Redesigning a two-helix face against the DUF2018 domain protein of Campylobacter

The target is a DUF2018 domain protein from Campylobacter; the sequence here may be only one domain of it.

Target sequence: MLYLMMEKLVDMLEEAKGDLVAELEIYKAMIGYLKIKPAEAQEKSDIEMIKIIQEQIDFQTTMMEIVMEEMVLLN

The binder is a 79-residue minibinder.

Starting design: SKKKKLRKFARMFKNLLKDLKAKMAAARGNRSLRSAIRKEHKRIFIKILKDNLKFLPRAAARKAAGLPDDDDADADDDD

This is the structural model for those sequences.
Amino acid sequence: MLYLMMEKLVDMLEEAKGDLVAELEIYKAMIGYLKIKPAEAQEKSDIEMIKIIQEQIDFQTTMMEIVMEEMVLLN
Amino acid sequence: SKKKKLRKFARMFKNLLKDLKAKMAAARGNRSLRSAIRKEHKRIFIKILKDNLKFLPRAAARKAAGLPDDDDADADDDD
Repeated sequence: MLYLMMEKLVDMLEEAKGDLVAELEIYKAMIGYLKIKPAEAQEKSDIEMIKIIQEQIDFQTTMMEIVMEEMVLLN
Repeated sequence: SKKKKLRKFARMFKNLLKDLKAKMAAARGNRSLRSAIRKEHKRIFIKILKDNLKFLPRAAARKAAGLPDDDDADADDDD
């Protein structure tokens, strides 16, 4: 389930050129799914996967902040 | 080797974020440049994900959902 949702969200992100609202919502959705899975990775002690999940969240959170700044300037 | 690939995958995101923050700080006050920087890093991020989607927690998600495990390189033990 998560893999299919992440793959679809990545495709949507690629296709959302110039649509700041769509880009913002896609980052929110991806972060939401990524946060569900750290508990499973921690339970299995998969340190490398936990790190990947956290680095992705950190990057997308920063991109969301940038998108929100850009949206404010367009208003 | 799978552990090595996963570490490289995580490092790519860490390095991409560092570059993003550095370029955004250098482009403070330059709206057009900041938009170009965002679009560039978005493209790179998408490419990294598409190249490495198989390392996402697919097997764990399927197991938690009660789905059968994928045959995702059970012979992948060369580390």

Structures and binding outcomes alike are computed: a model generates each interface and a prediction ranks it, with nothing measured.

The starting design lays two helices across the target's helices. On helix 1, Leu6, Phe9, Ala10, Phe13, Leu16, Leu17 and Leu20 form a mostly greasy stripe facing the target's Ile52, Phe59, Thr62, Met63 and Ile66. On helix 2, Phe45, Ile46, Leu49 and Leu53 cover the target's Glu7, Val10 and Leu13. Basic residues frame this core: the binder's Arg7 pairs with the target's Glu48, Arg34 with Glu69, Arg38 with Glu23 and Glu70, Lys42 with Glu23, and Lys50 with Asp11 and Glu14. The target's surface is rich in acid, so the basic frame makes sense.

1. Following K50R, predicted binding to the target is unaltered, and the starting design remains the best design so far. Lys50, on helix 2, lies against the target's Val10 and forms salt bridges with Asp11 and Glu14. Arg50 keeps all three contacts. The likely reason for the tie is that both side chains are long and positively charged, which is what two neighboring acids call for.

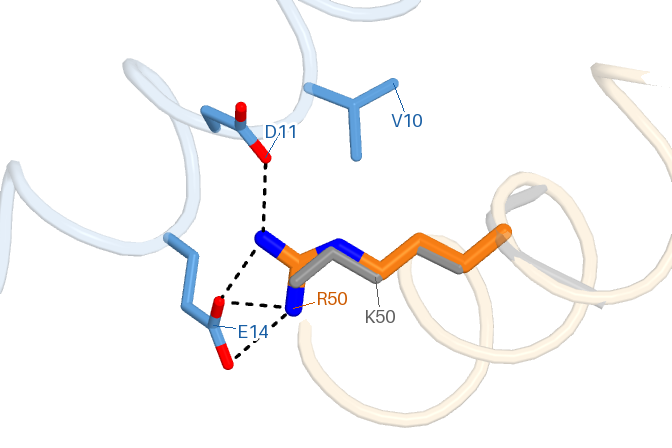
Close-up of K50R with the target's Val10, Asp11 and Glu14; the old side chain is gray, the new one orange and the target's residues blue. Throughout, dashed lines are the polar contacts of just the one model drawn; the text follows the consensus of the predictions, so the two can differ.

2. Let's talk about L17N: it is predicted to help binding, and it is carried forward. Leu17, on helix 1, rests against the target's Asp58, Phe59 and Thr62. Asn17 keeps Phe59 and adds a hydrogen bond to Thr62. A polar side chain probably suits this spot better than leucine because polar groups are close by. Elsewhere, the binder's Phe9 and Leu49 now reach Met6, and Phe45 reaches Leu9, which may also contribute.

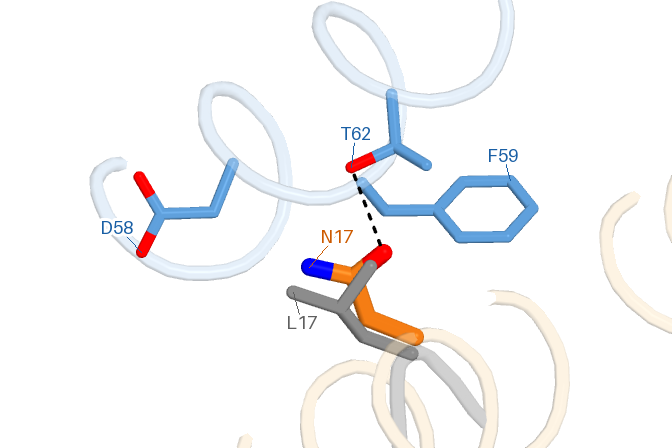
Close-up of L17N with the target's Asp58, Phe59 and Thr62.

3. What L6P does, basically, is reduce predicted binding, so this mutant is set aside. Leu6, near the start of helix 1, packs against the target's Glu48 and Ile52. Pro6 loses Glu48 and keeps only a marginal touch on Ile52. Contacts made by the binder's Lys3, Phe9 and Phe45 disappear too. Proline fits poorly inside a helix, which may explain why the damage spreads beyond one side chain.

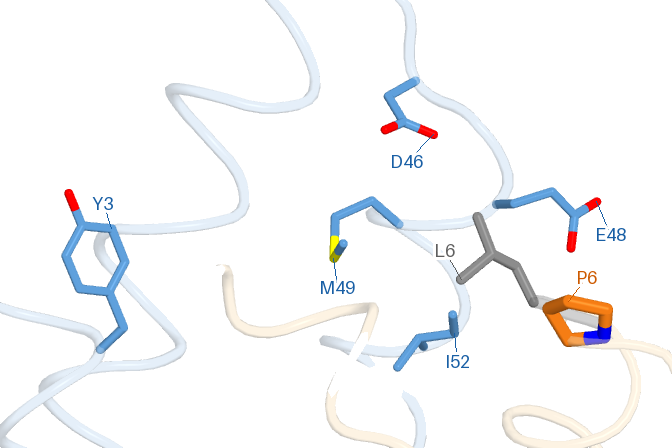
Close-up of L6P with the target's Tyr3, Asp46, Glu48, Met49 and Ile52.

4. If K21E is introduced into the binder, binding to the target is expected to weaken; the best design so far keeps its lysine. Lys21, on helix 1, packs along the target's Thr62. Glu21 hardly reaches that residue, and the neighboring Asn17 loses its hydrogen bond to Thr62 as well. A negative charge is probably unwelcome here, given how acidic the target is overall.

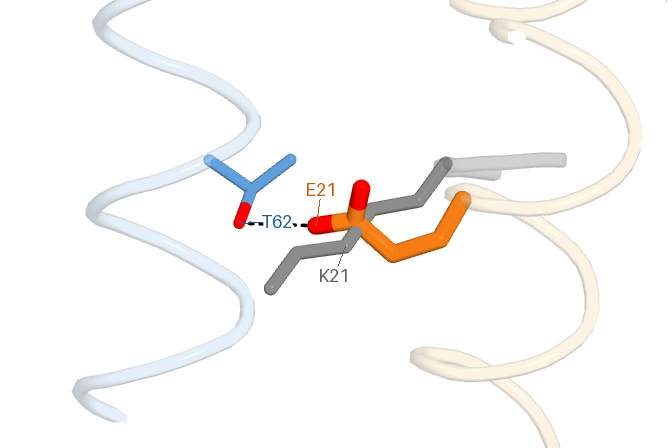
Close-up of K21E with the target's Thr62.

5. Here L20G lowers predicted binding by a wide margin, and it is not kept. Leu20 sits in the middle of the helix 1 stripe, packed against the target's Phe59, Thr62, Met63 and Ile66. With glycine, the model cannot place residue 20 reliably. The simplest inference is that removing the whole side chain leaves four target residues without their greasy partner.

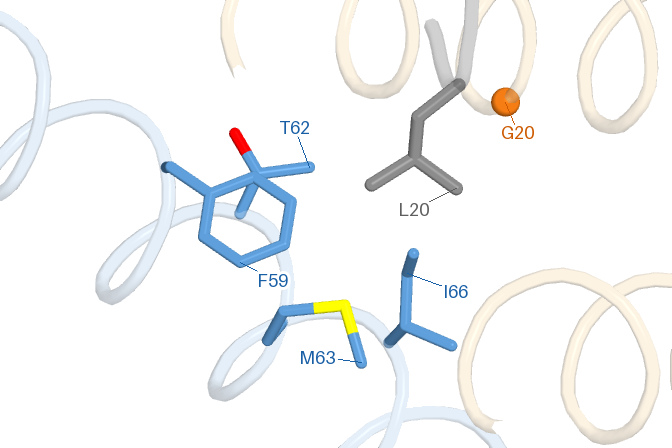
Close-up of L20G with the target's Phe59, Thr62, Met63 and Ile66.

6. The N17R mutant is predicted to associate with the target as readily as the best design so far, which therefore stands. Asn17 touches Phe59 and hydrogen-bonds to Thr62. Arg17 does both, and also packs on Asp58 and hydrogen-bonds to its backbone. Against those gains, the binder's Lys21 loses Thr62 and His41 loses Phe59. The gains and losses may roughly cancel.

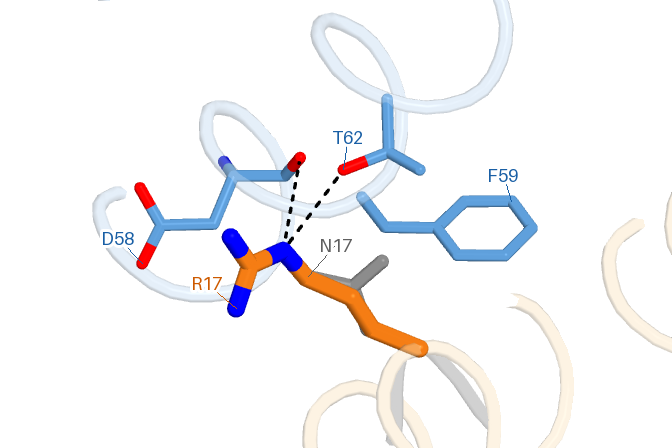
Close-up of N17R with the target's Asp58, Phe59 and Thr62.

7. Following L49A, predicted binding is reduced, and Leu49 stays. This helix 2 leucine packs against the target's Met6, Leu9 and Val10; Ala49 reaches only Val10. Phe45 picks up Val10 and Met30, but Lys3, Phe9 and Ala10 on helix 1 each lose a contact. The smaller side chain probably leaves this greasy patch underfilled.

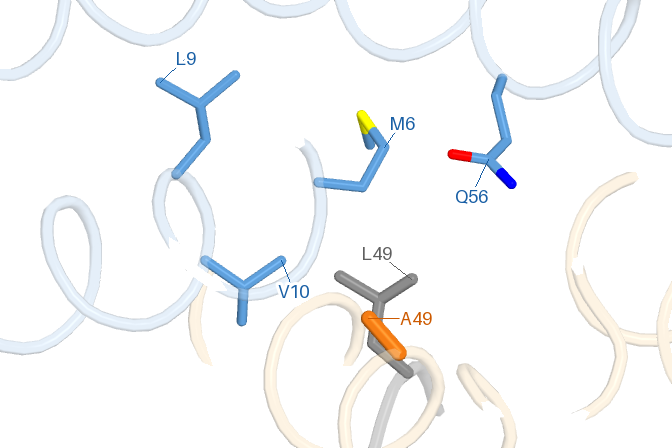
Close-up of L49A with the target's Met6, Leu9, Val10 and Gln56.

8. Let's talk about R34V: it is not predicted to change binding, so the arginine is retained. Arg34, on helix 2, makes a salt bridge with the target's Glu69. Val34 gives that up and packs on Glu70 and Leu73 instead, while the backbone of the binder's Gly29 hydrogen-bonds to Glu69. Greasy contact seems able to stand in for the lost charge pair at this position.

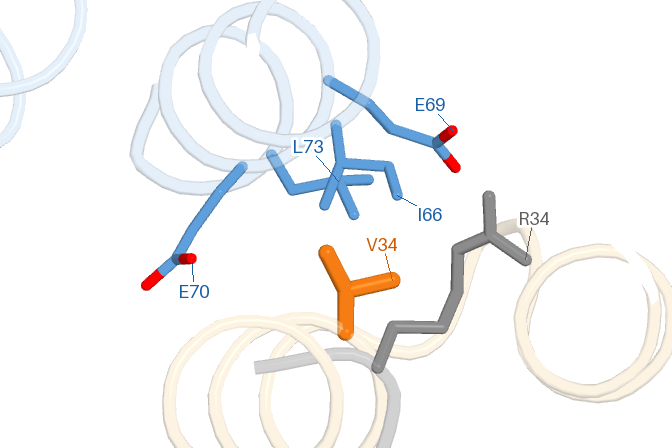
Close-up of R34V with the target's Ile66, Glu69, Glu70 and Leu73.

9. What A10P does, basically, is weaken the predicted binding, and alanine remains. Ala10, on helix 1, packs against the target's Lys51 and Ile52, and Pro10 still does. The losses are among its neighbors: Lys3 leaves Glu48, Leu6 leaves Ile52, and Arg7 loses its salt bridge with Glu48. Proline's poor fit within a helix is a plausible cause.

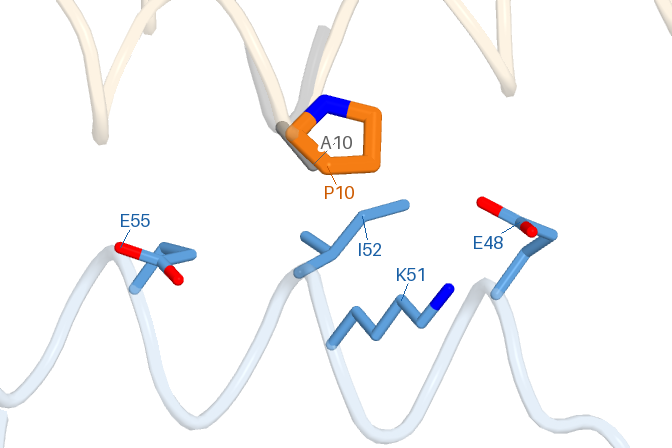
Close-up of A10P with the target's Glu48, Lys51, Ile52 and Glu55.

10. If L6V is introduced into the binder, binding is again expected to weaken, so leucine is kept. Val6 packs on the same two target residues as Leu6, Glu48 and Ile52, so the list of contacts does not explain the drop. Valine is smaller, and it may simply cover less of that surface.

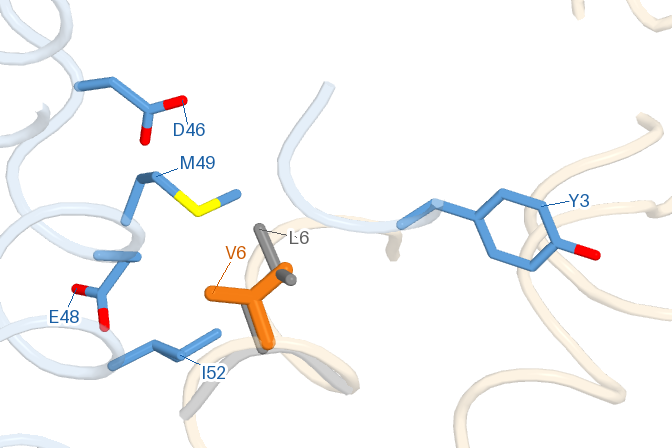
Close-up of L6V with the target's Tyr3, Asp46, Glu48, Met49 and Ile52.

11. Here K23A keeps predicted binding steady, and the best design so far is unchanged. Lys23, on helix 1, has no steady contact with the target, and neither does Ala23. The one recorded difference is that the binder's His41 no longer packs on Phe59. A residue that does not touch the target has little to lose when it is trimmed.

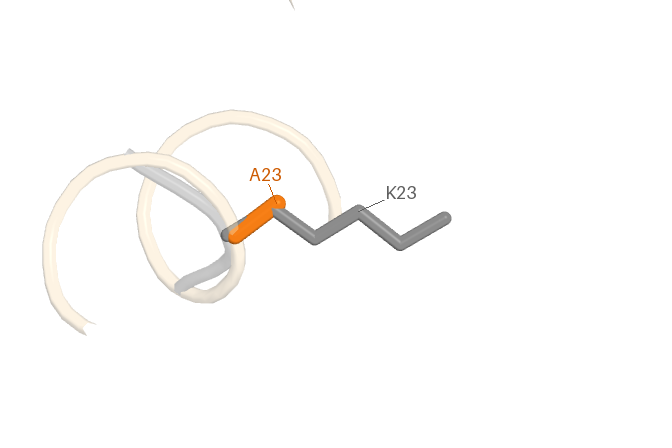
Close-up of K23A, where no target residue is close enough to be drawn.

12. The K14H mutant is predicted to associate as readily as the best design so far and does not replace it. Lys14, on helix 1, packs against the target's Glu55. His14 also packs there and adds a hydrogen bond to the same residue. Both side chains are polar and can sit beside an acid, though the extra bond brings no predicted gain.

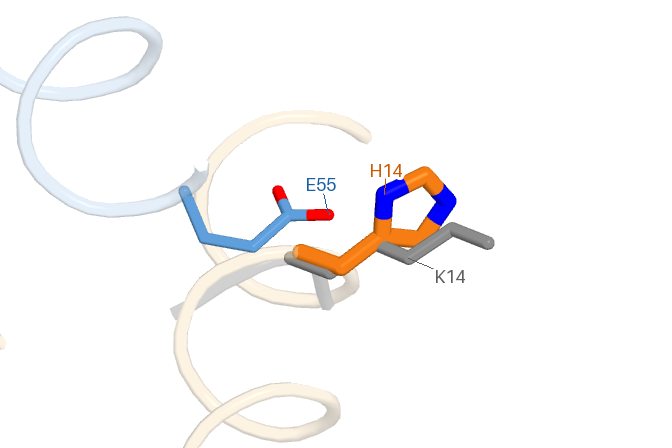
Close-up of K14H with the target's Glu55.

13. Following K21R, predicted binding is unaltered, and lysine stays. Where Lys21 packs on the target's Thr62, Arg21 hydrogen-bonds to it. Arginine keeps the positive charge that K21E reversed, which probably accounts for the different outcomes of the two mutations.

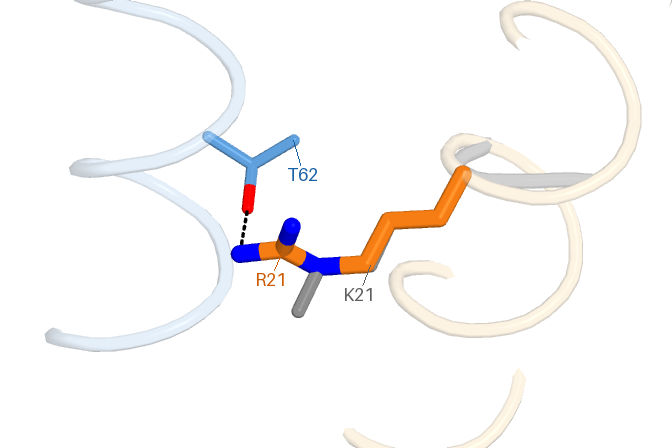
Close-up of K21R with the target's Thr62.

14. Let's talk about L16M: it is predicted to hurt binding, and it is dropped. Leu16, on helix 1, packs on the target's Phe59, and so does Met16. Around it, Phe45 gains Tyr27 and Met30 but loses Leu9, Phe9 loses Met6, and Arg38 loses Met63. These shifts run both ways and do not clearly explain the result.

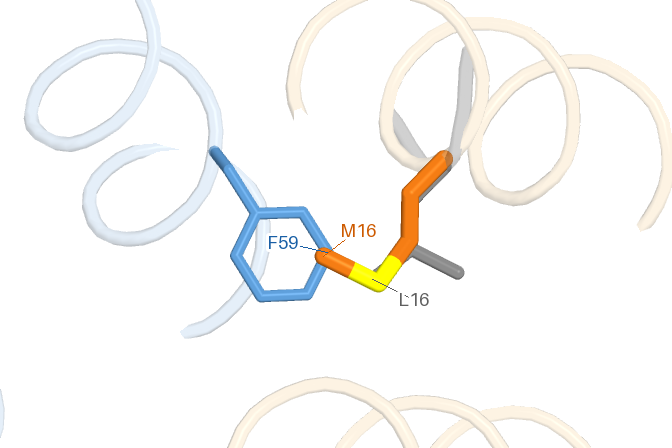
Close-up of L16M with the target's Phe59.

15. What R31L does, basically, is leave predicted binding as it was, so the arginine remains. Arg31, at the start of helix 2, packs on the target's Leu73, and Leu31 does the same. At the far end of that helix, the binder's Pro57 loses Tyr3. Since Arg31 forms no salt bridge, its charge is probably not doing much here.

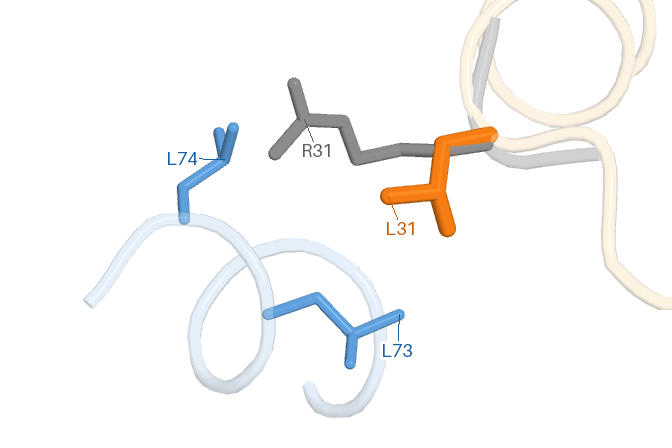
Close-up of R31L with the target's Leu73 and Leu74.

16. If P57A is introduced into the binder, binding is expected to improve, and this mutation joins L17N in the best design so far. Pro57, late in helix 2, packs on the target's Tyr3, which Ala57 hardly meets. The gains are elsewhere: Leu6 and Leu56 reach Met49, and Phe13 reaches Ile52. Phe9 and Leu49 lose Met6, and Phe45 loses Leu9. The contacts are mixed, but alanine suits a helix better than proline, which may help.

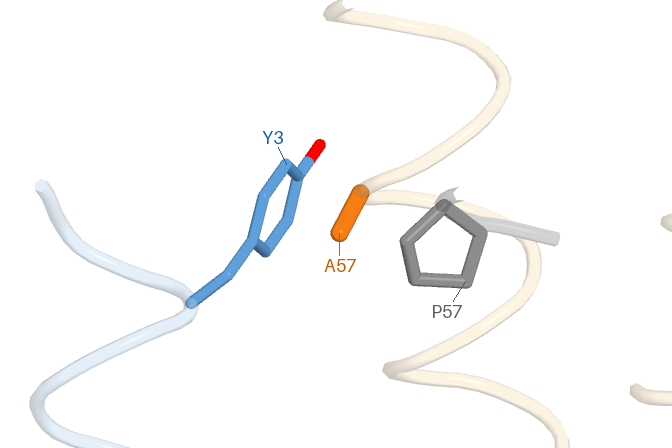
Close-up of P57A with the target's Tyr3.

17. Here F13S lowers predicted binding, and the phenylalanine stays. Phe13, on helix 1, packs against the target's Ile52, Glu55 and Gln56; Ser13 keeps only Glu55. Leu6 also loses Met49, and Phe45 loses Leu13. A small polar side chain probably cannot replace the broad greasy surface of the ring.

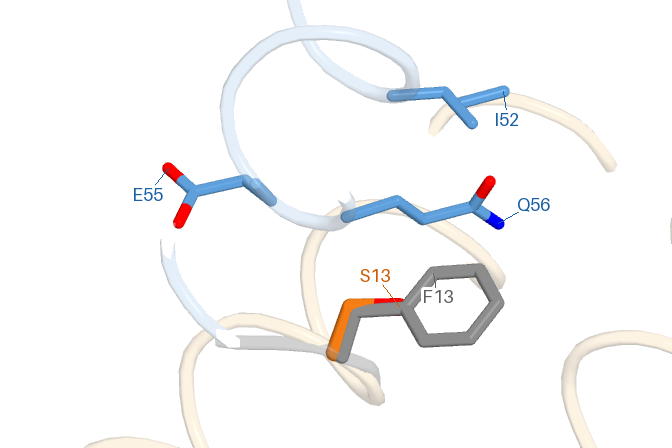
Close-up of F13S with the target's Ile52, Glu55 and Gln56.

18. The N17K mutant is predicted to associate as readily as the best design so far, so asparagine is kept. Lys17 trades the contacts with Phe59 and Thr62 for salt bridges with the target's Glu55 and Asp58. Leu6 loses Met49 and His41 loses Phe59. New charge pairs may be offsetting the lost contacts.

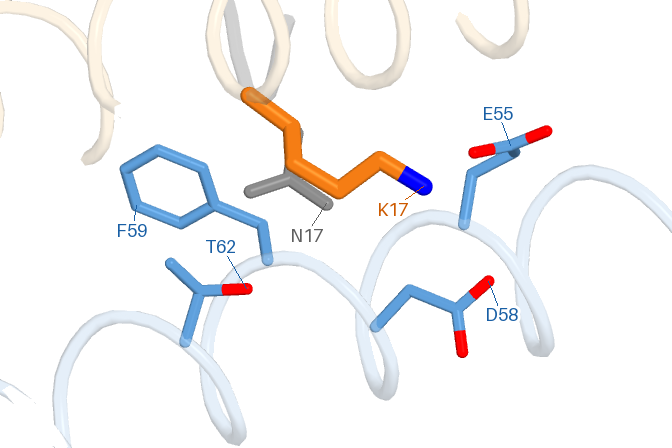
Close-up of N17K with the target's Glu55, Asp58, Phe59 and Thr62.

19. Following F13Y, predicted binding is unaltered, and Phe13 stays. Tyr13 keeps the packing on Ile52, Glu55 and Gln56 and adds a hydrogen bond to Gln56. The aromatic ring is common to both, and is probably what matters most; the added bond earns no predicted advantage.

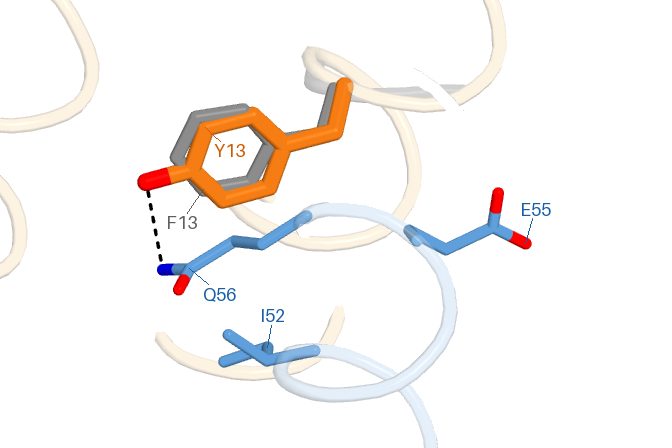
Close-up of F13Y with the target's Ile52, Glu55 and Gln56.

The overall best design is the starting design with L17N and P57A, and it is predicted to bind far better than the start.

Final design: SKKKKLRKFARMFKNLNKDLKAKMAAARGNRSLRSAIRKEHKRIFIKILKDNLKFLARAAARKAAGLPDDDDADADDDD

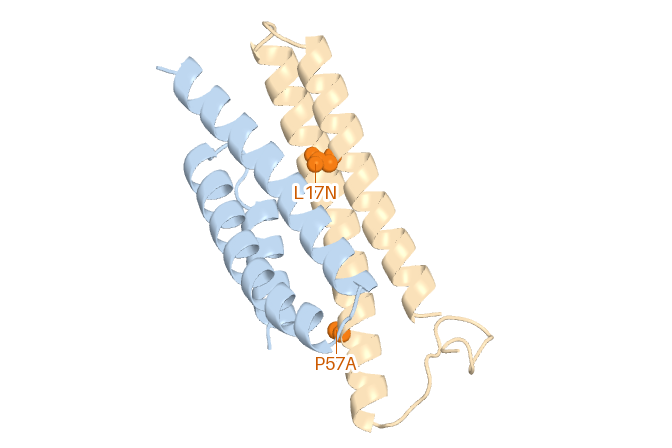
The whole final complex, with the target in pale blue, the binder in pale orange, and the side chains that differ from the start as orange spheres.

What does this target want from a binder? The predictions favor a greasy stripe on helix 1, with leucine at positions 6, 16 and 20 and an aromatic ring at 13, facing the target's Ile52, Phe59, Met63 and Ile66. Position 20 is the most sensitive one tested. On helix 2, leucine at 49 is favored over alanine against Val10.

Position 17 favors a polar side chain: asparagine, arginine and lysine are predicted to perform alike, and the original leucine less well. Positive charge suits positions 21 and 50, where lysine and arginine are interchangeable, whereas glutamate at 21 is unfavorable. Charge is not needed everywhere, since valine at 34 and leucine at 31 cost nothing. The basic residues Arg38 and Lys42 face acids too, but they were never varied, so their importance is untested.

The things to avoid are proline at positions 6 and 10 of helix 1, and cutting down the large greasy side chains. Alanine is favored over proline at 57, though the contacts leave the reason uncertain. Extra hydrogen bonds, as at 13 and 14, do not by themselves promise a better design.